Antibody mutations against a cadherin domain of protocadherin-10

The target is a cadherin domain of human protocadherin-10, a cell-surface adhesion protein.

Target sequence: DQPVYTVSLPENSPPGTLVIQLNATDPDEGQNGEVVYSFSSHISPRARELFGLSPRTGRLEVSGELDYEESPVYQVYVQAKDLGPNAVPAHCKVLVRVLDANDNAPEI

Starting antibody Fv: VH: EVQLVQSGAEVKKPGSSVKVSCKASGYTSTGGQTHWVRQAPGQGLEWIGEIGFGRGRTNYNQKFKDRATLTVDKSTSTAYMELSSLRSEDTAVYYCARKGPSITFWGALGIWGQGTLVTVSS VL: DIQMTQSPSSVSASVGDRVTITCKASQGIDDDLAWYQQKPGKSPKLLIYAADSRQSGVPSRFSDSGSGTDFTLTISSLQPEDFATYFCQQYYRGLLTFGGGTKVEIK

Modelled complex:
């Protein structure tokens, strides 16, 4: 059961722009301590370079220069793991759709 | 592994300009940012701005916006920082820096050039 | 601009001492903070970012804590190679500013 989130951002979004705030809190699992967020091993080297993920808060942000001509979509794979000794990571996928900034700028 | 190699030390007169280069070797991403930071003698660190190798998008510290120009040459993997209208207080070591491939946040600078001393004196 | 106020400006310590350096942001920066070590004549070296992510190869005696506006770097048992100047740096929302630095000196 892996959630998939879709977020659209302009290609001119500066570093630090919020992509999404993830929340992996699960009060029904017993151990509800803090979780640590990380990129899953499935993430491409390119996506890892372009996005930043706060390990404590789950805040995913732009960390590089997005370019629609390079890729109109990036797949960001995230996991969250409780700090227990036998914790099993929860996974999700964030689809980041890049909007072409040239569609908003009249140019001949 | 990425290395950043900067151009050599420069001595400049007040009112002139300086252009410092920063060549990246190893893995170079078009989505990564090159940051410029300076350090006056005996002083702390001061961020000048950043530029990407992709579309050349810049972001400047407002203090330097009117005098600093950041550019890139993708074919040589080289970033440049030009500072105009130099004054004696611009005497500093100028660094380029990048987050590096293992760091997930744009502003945490894991890879630094060796520094370029710019001395402004009459 | 987010100002970073770092204290103390210097500390004299002996090998084995516990050293604590604080950094205060003028407004909330979540956990968008990095710590650097700089030795004379050398470029800064990243130690910790995102308020608790230690860079590969950095000894476990370096740790930090805090969030929001108040942050602390701790060196649990000072070693001879740790005598240096330390800087905090915020990277919240696309701008970078550094603290004034803390020089850690041999007692």
């Amino acid at each position: 059961d892996q959630p998939v989130y879709t977020v659209s951002l302009p290609e001119n979004s500066p570093p630090g722009t919020l992509v999404i705030q993830l929340n992996a809190t699960d009060p029904d699992e017993g151990q509800n301590g803090e979780v640590v967020y990380s990129f899953s091993s499935h993430i491409s080297p390119r996506a890892r370079e372009l996005f930043g993920l706060s390990p404590r808060t789950g805040r995913l942000e732009v960390s590089g220069e997005l370019d629609y001509e390079e890729s109109p979509v990036y797949q960001v794979y995230v996991q969250a793991k409780d700090l227990g000794p036998n914790a099993v990571p929860a996974h999700c996928k964030v689809l980041v759709r890049v909007l072409d900034a040239n569609d908003n700028a009249p140019e001949i | 592994e990425v290395q950043l190699v900067q151009s050599g030390a420069e001595v400049k007169k007040p009112g002139s300009s300086v252009k410092v280069s920063c060549k990246a070797s190893g893995y170079t991403s078009t989505g990564g940012q090159t940051h410029w930071v300076r350090q006056a003698p005996g002083q702390g660190l001061e961020w000048i701005g950043e530029i990407g190798f992709g579309r050349g998008r810049t972001n400047y510290n407002q203090k330097f916006k009117d005098r600093a120009t950041l550019t890139v040459d993708k074919s040589t993997s080289t970033a440049y920082m030009e500072l105009s209208s130099l004054r004696s207080e611009d005497t500093a070591v100028y660094y380029c820096a990048r987050k590096g491939p293992s760091i997930t946040f744009w502003g945490a600078l894991g890879i630094w050039g060796q520094g370029t001393l710019v001395t402004v004196s009459s | 601009d987010i100002q970073m106020t770092q204290s103390p400006s210097s500390v004299s310590a002996s090998v084995g001492d516990r050293v604590t350096i604080t950094c205060k942001a003028s407004q909330g920066i979540d956990d968008d903070l990095a710590w650097y070590q700089q030795k004379p004549g050398k470029s800064p070296k990243l130690l910790i970012y995102a308020a608790d992510s230690r860079q590969s190869g950095v000894p476990s005696r370096f740790s930090d804590s805090g969030s929001g506006t108040d942050f602390t770097l701790t060196i649990s048992s000072l070693q001879p190679e740790d005598f240096a100047t330390y800087f905090c740096q915020q990277y919240y929302r696309g701008l970078l500013t550094f603290g004034g630095g803390t020089k850690v000196e041999i007692k």

The site on the target spans a helix bearing Arg46 and Glu49, a strand and loop running from Phe51 to Arg59, and loops carrying Glu11 to Gly16 and Ser63 to Asp67. Numbering is sequential along each chain and follows no antibody scheme. All structures and outcomes here are a model's predictions, unverified by experiment.

The first trial is heavy-chain p.Trp106Tyr, replacing a tryptophan that rests against target Pro15 and Ser63. The variant is a weaker predicted hit than the start, which remains the working design. The model cannot place it reliably, so contacts offer no explanation.

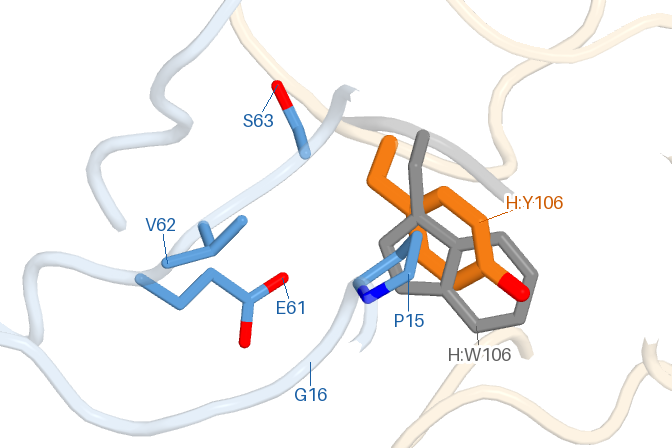
Heavy-chain p.Trp106Tyr, with the old side chain gray, the new one orange, and target residues including Pro15 and Ser63 blue. The close-ups each come from a single predicted structure, whose polar contacts are dashed; some don't hold up in repeat predictions, and the text doesn't count them.

Heavy-chain p.Ser29Arg replaces a serine hydrogen-bonded to target Arg46 and Glu49. The verdict is impaired predicted binding, and the serine stays. No dependable structure emerges, though a long cation may sit poorly beside target Arg46.

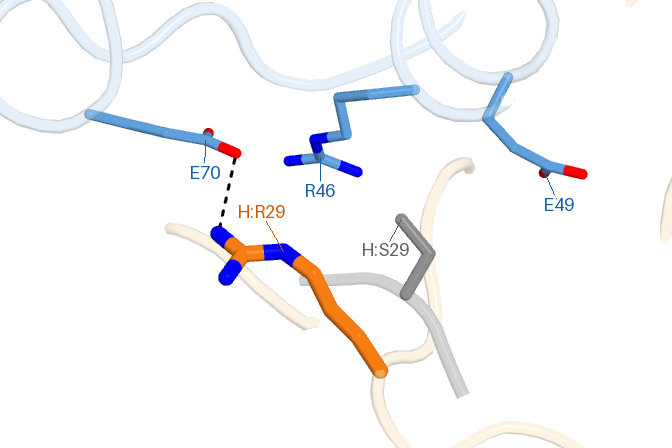
Heavy-chain p.Ser29Arg near target Arg46 and Glu49.

Heavy-chain p.Gln33Tyr + p.Lys99Arg changes a glutamine grazing target Pro15, Gly64 and Glu65, and a lysine bonded to the target Glu49 backbone. I'd call this a predicted winner, and it becomes the working design. The tyrosine packs against the residues the glutamine only grazed, the arginine keeps the backbone bond, and heavy-chain Arg55 gains a salt bridge to target Asp67. Fuller packing plausibly helps, but this trial does not separate the mutations.

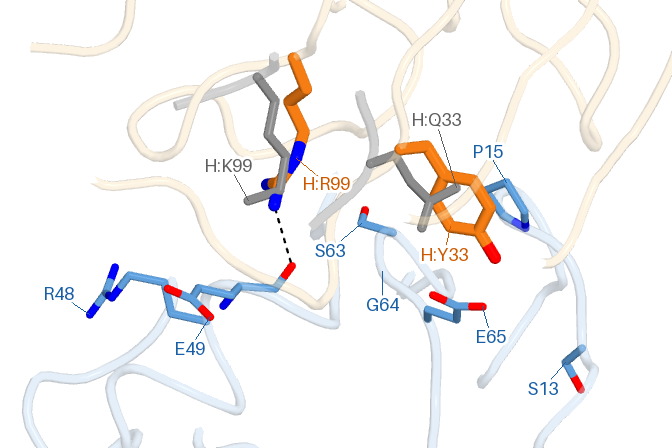
Heavy-chain p.Gln33Tyr + p.Lys99Arg with target Pro15, Glu49, Gly64 and Glu65.

Heavy-chain p.Tyr33Asn takes that ring off target Pro15, Gly64 and Glu65. The result is a weaker predicted hit and is dropped. Asparagine only skims the patch, suggesting that it needs a larger side chain.

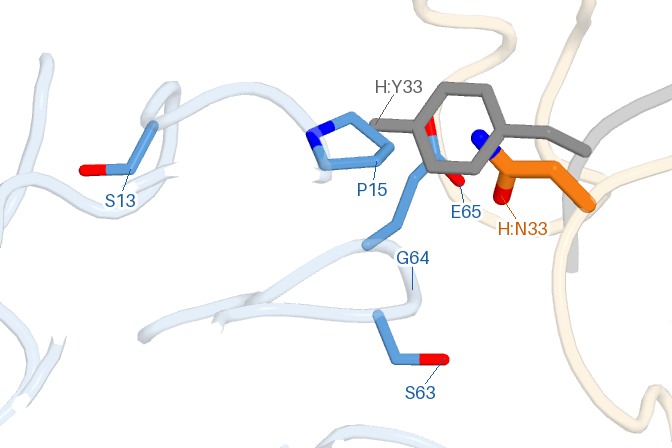
Heavy-chain p.Tyr33Asn beside target Pro15, Gly64 and Glu65.

Heavy-chain p.Ser29Asp + p.Tyr33Arg alters the serine bonded to target Glu49 and the same tyrosine. The computed verdict is a roughly equivalent binder, so the working design stands. The aspartate brings like charge near target Glu49, while the arginine lies against target Pro15 and bonds to the Ser63 and Gly64 backbones. Arginine may be long enough to substitute for the ring, or opposing effects may cancel.

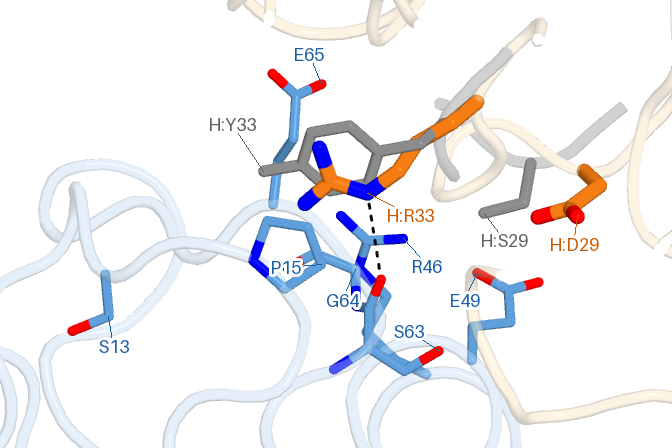
Heavy-chain p.Ser29Asp + p.Tyr33Arg with target Pro15, Glu49, Ser63 and Gly64.

Light-chain p.Asp30Glu + p.Asp52Trp replaces aspartates salt-bridged to target Arg59 and Arg56, respectively. I'd call the pair neutral for predicted binding, and it is not kept. Glutamate preserves its bridge, and tryptophan packs against target Arg56, perhaps offsetting the bridge lost there.

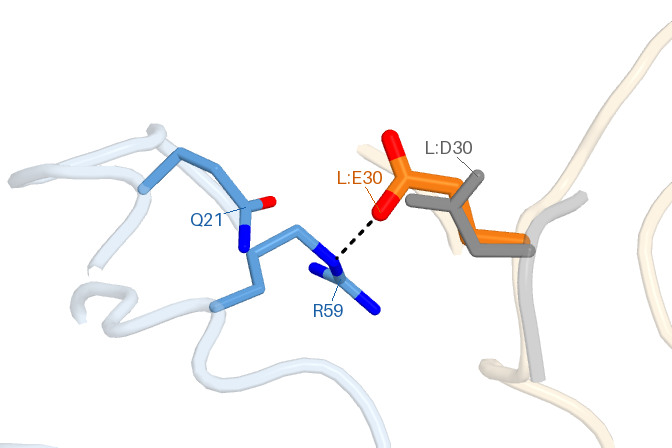
Light-chain p.Asp30Glu near target Gln21 and Arg59.

Heavy-chain p.Gly31Asp + p.Gly54Asp changes glycines whose backbones bond to target Glu65. This is a weaker predicted hit, and the glycines stay. Heavy-chain Asp31 pairs with target Arg46 but loses its backbone bond and approaches target Glu49, while heavy-chain Asp54 nears target Asp67 and Glu70. Charge repulsion is a likely cost.

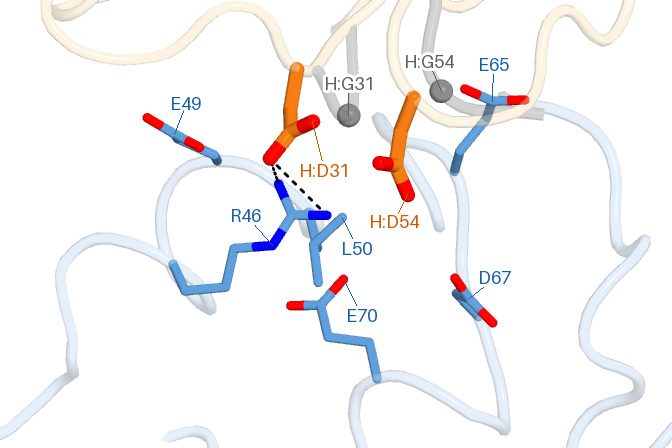
Heavy-chain p.Gly31Asp + p.Gly54Asp among target Arg46, Glu49, Glu65, Asp67 and Glu70.

Heavy-chain p.Ile103Asp replaces a CDR-H3 residue with no lasting target contact. The verdict is about equal predicted binding, and it is not adopted. The aspartate also finds no partner, which probably explains the indifference.

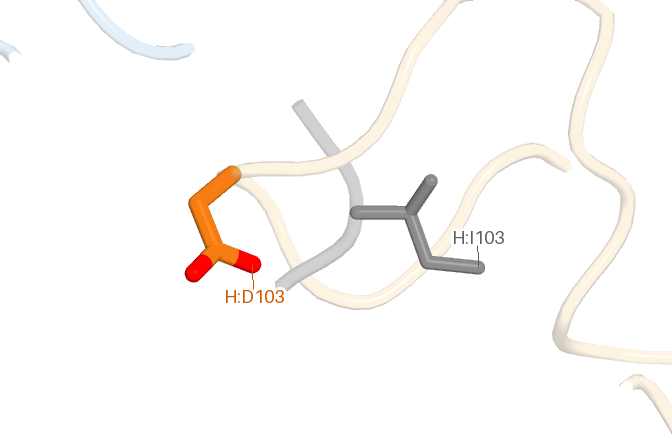
Heavy-chain p.Ile103Asp, with no target residue close enough to draw.

Light-chain p.Asp52Lys + p.Ser53Asn changes the aspartate paired with target Arg56 and a serine brushing target Pro55. I'd call this neutral in the model, and the working design stands. The lysine now puts positive charge beside target Arg56, and the asparagine still makes little contact. These contacts do not explain why the charge reversal is tolerated.

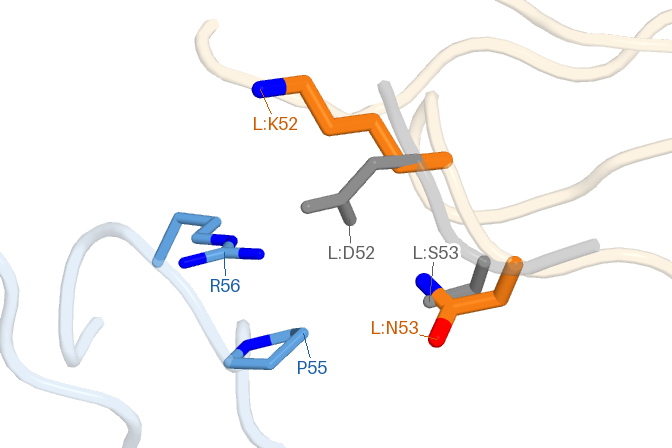
Light-chain p.Asp52Lys + p.Ser53Asn beside target Pro55 and Arg56.

Heavy-chain p.Tyr27Asn + p.Gly56Arg replaces a tyrosine currently without steady contact and a glycine whose backbone bonds to target Glu65. It gives a comparable predicted hit and is set aside. The asparagine stays unengaged and the arginine keeps the backbone bond, so neither side chain seems to add anything.

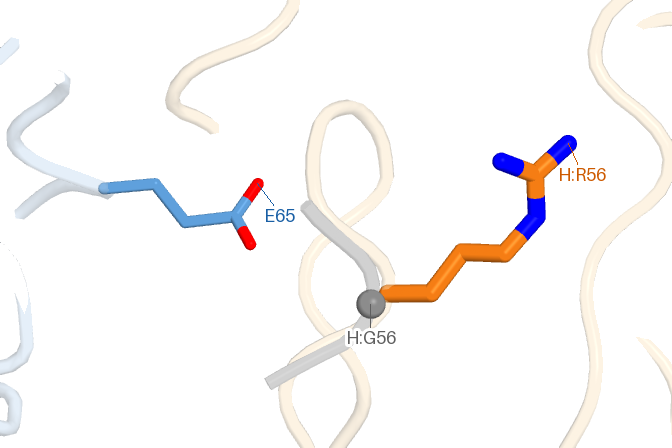
Heavy-chain p.Gly56Arg near target Glu65.

Heavy-chain p.Gly32Ile + p.Arg55Lys changes an unengaged glycine and an arginine salt-bridged to target Glu11 and Asp67. The verdict is improved predicted binding, and both mutations join the working design. The isoleucine brushes target Glu49, the lysine both bridges to and packs against target Asp67, and heavy-chain Thr30 gains hydrogen bonds to target Arg46. CDR-H1 may sit better on the helix, though neither mutation can take sole credit.

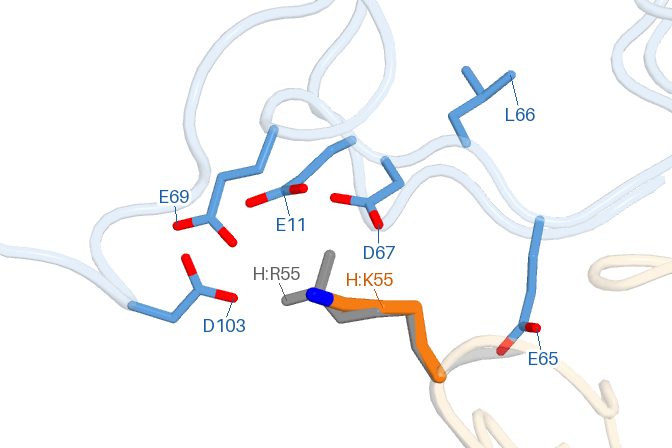
Heavy-chain p.Arg55Lys with target Glu11, Glu65 and Asp67.

Heavy-chain p.Tyr33Pro + light-chain p.Asp31Glu replaces the ring over target Pro15 and an aspartate holding target Ser54 and Arg56. I'd call this a predicted loser, and it is dropped. Proline scarcely reaches the patch, while glutamate lies along target Pro55 to Thr57 without the former salt bridge. Lost ring packing is a plausible cause, but either mutation could contribute.

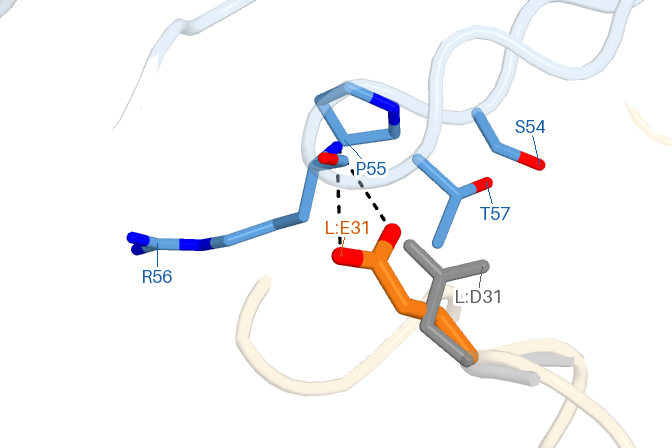
Light-chain p.Asp31Glu beside target Ser54 to Thr57.

Heavy-chain p.Tyr27Ala + p.Tyr33Asn removes one tyrosine now bonded to target Glu49 and another covering target Pro15, Gly64 and Glu65. The variant is a weaker predicted hit, so both tyrosines stay. Neither replacement makes firm contact, and heavy-chain Gly31 loses its bond to target Glu65. The asparagine, already unfavorable alone, may be enough to explain this.

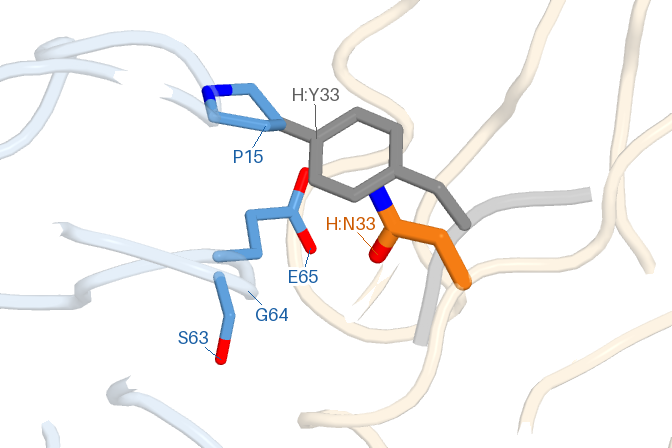
Heavy-chain p.Tyr33Asn with target Pro15 and Ser63 to Glu65.

Heavy-chain p.Ser29Gly + p.Thr30Ile removes hydroxyls bonded to target Arg46 and, for the serine, Glu49. The computed verdict is a roughly equivalent binder, which is not kept. The isoleucine retains a backbone bond to target Arg46, and heavy-chain Ile32 settles against target Glu49, possibly compensating for the lost bonds.

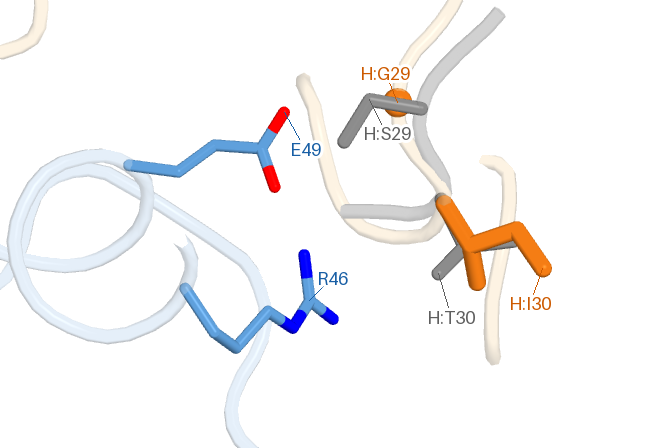
Heavy-chain p.Ser29Gly + p.Thr30Ile near target Arg46 and Glu49.

Heavy-chain p.Phe105Gly removes a ring lying on target Gly52, Leu53 and Ser54. I'd call it a winner for predicted binding, and it enters the working design. The glycine has no steady contact and its neighbors lose backbone bonds to target Ser63, but heavy-chain Arg99 gains bonds to the target Arg48 and Phe51 backbones. A smaller, more flexible residue may let CDR-H3 reseat itself.

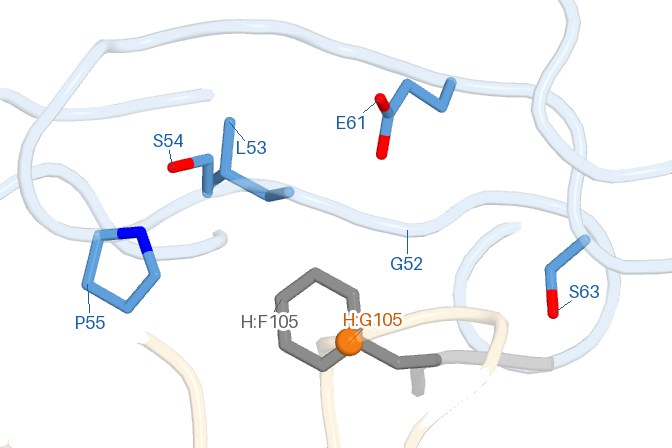
Heavy-chain p.Phe105Gly beside target Gly52 to Pro55.

Light-chain p.Tyr92Gly removes a ring resting on target Arg59. This is a comparable predicted hit, and the tyrosine stays. Glycine makes no lasting contact, so that packing appears dispensable.

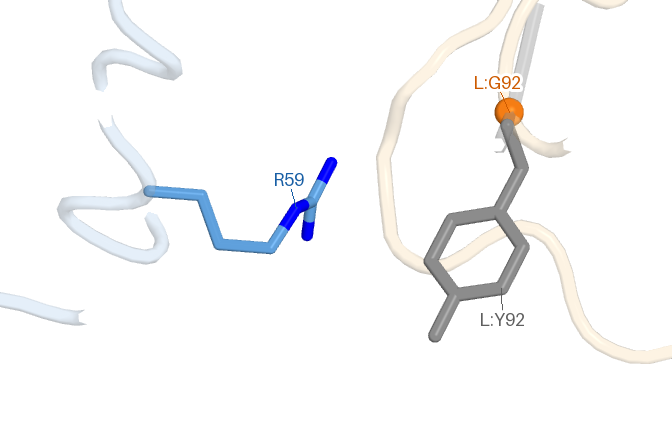
Light-chain p.Tyr92Gly near target Arg59.

Heavy-chain p.Phe53Tyr + p.Trp106Phe changes a phenylalanine grazing target Glu65 and the tryptophan on target Pro15, Gly16, Glu61 and Ser63. The verdict is about equal predicted binding, and the pair is not adopted. Both new rings reproduce the old contacts. The earlier trouble with tyrosine at heavy-chain 106 may therefore reflect its hydroxyl more than its size, although the surrounding design differs.

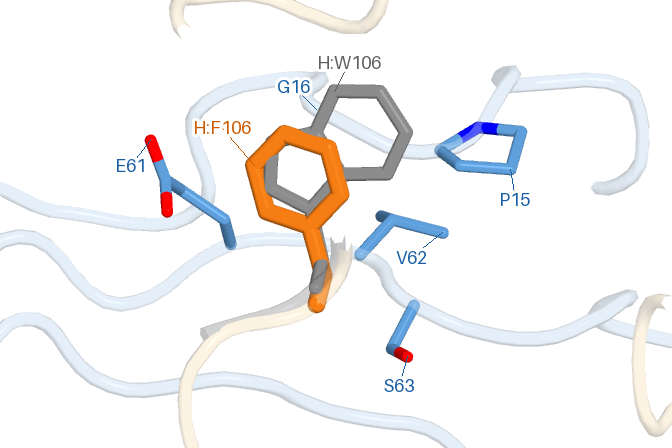
Heavy-chain p.Trp106Phe with target Pro15, Gly16, Glu61 and Ser63.

The best design overall carries heavy-chain p.Gly32Ile + p.Gln33Tyr + p.Arg55Lys + p.Lys99Arg + p.Phe105Gly, with the light chain unchanged. It is predicted to be a far better binder than the start, and its interface is confidently modelled.

Final sequence: VH: EVQLVQSGAEVKKPGSSVKVSCKASGYTSTGIYTHWVRQAPGQGLEWIGEIGFGKGRTNYNQKFKDRATLTVDKSTSTAYMELSSLRSEDTAVYYCARRGPSITGWGALGIWGQGTLVTVSS VL: DIQMTQSPSSVSASVGDRVTITCKASQGIDDDLAWYQQKPGKSPKLLIYAADSRQSGVPSRFSDSGSGTDFTLTISSLQPEDFATYFCQQYYRGLLTFGGGTKVEIK

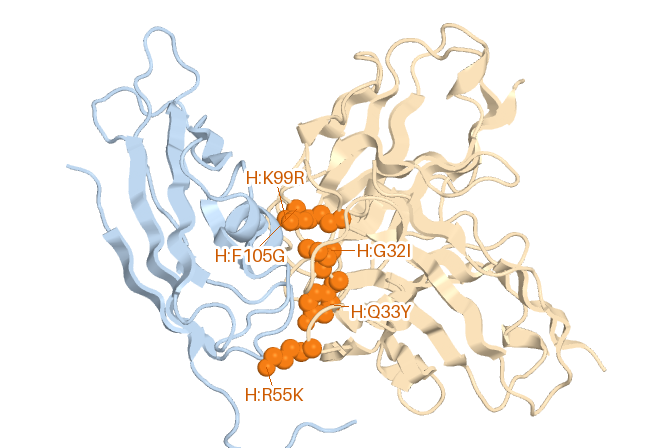
The final complex, with the target pale blue, the binder pale orange, and side chains that differ from the start as orange spheres.

The predictions favor large side chains around target Pro15: tyrosine at heavy-chain 33, with arginine a possible substitute, and tryptophan or phenylalanine at heavy-chain 106. They favor cations at heavy-chain 55 and 57, facing the acidic patch of target Glu11 and Asp67, and glycines at heavy-chain 31 and 54, whose backbones bond to target Glu65. Along the target's helix and adjoining strand, the preferred arrangement has heavy-chain Ile32 packing, Arg99 and Thr104 bonding to target backbone, and glycine in place of the ring at heavy-chain 105. Light-chain aspartates 30 to 32 complement target Arg59.

Heavy-chain 27, 30, 56 and 103 and light-chain 52, 53 and 92 appear more forgiving, though most were tested only in pairs. The predictions argue against asparagine, and probably proline, at heavy-chain 33, tyrosine at heavy-chain 106, arginine at heavy-chain 29, and acids placed together at heavy-chain 31 and 54.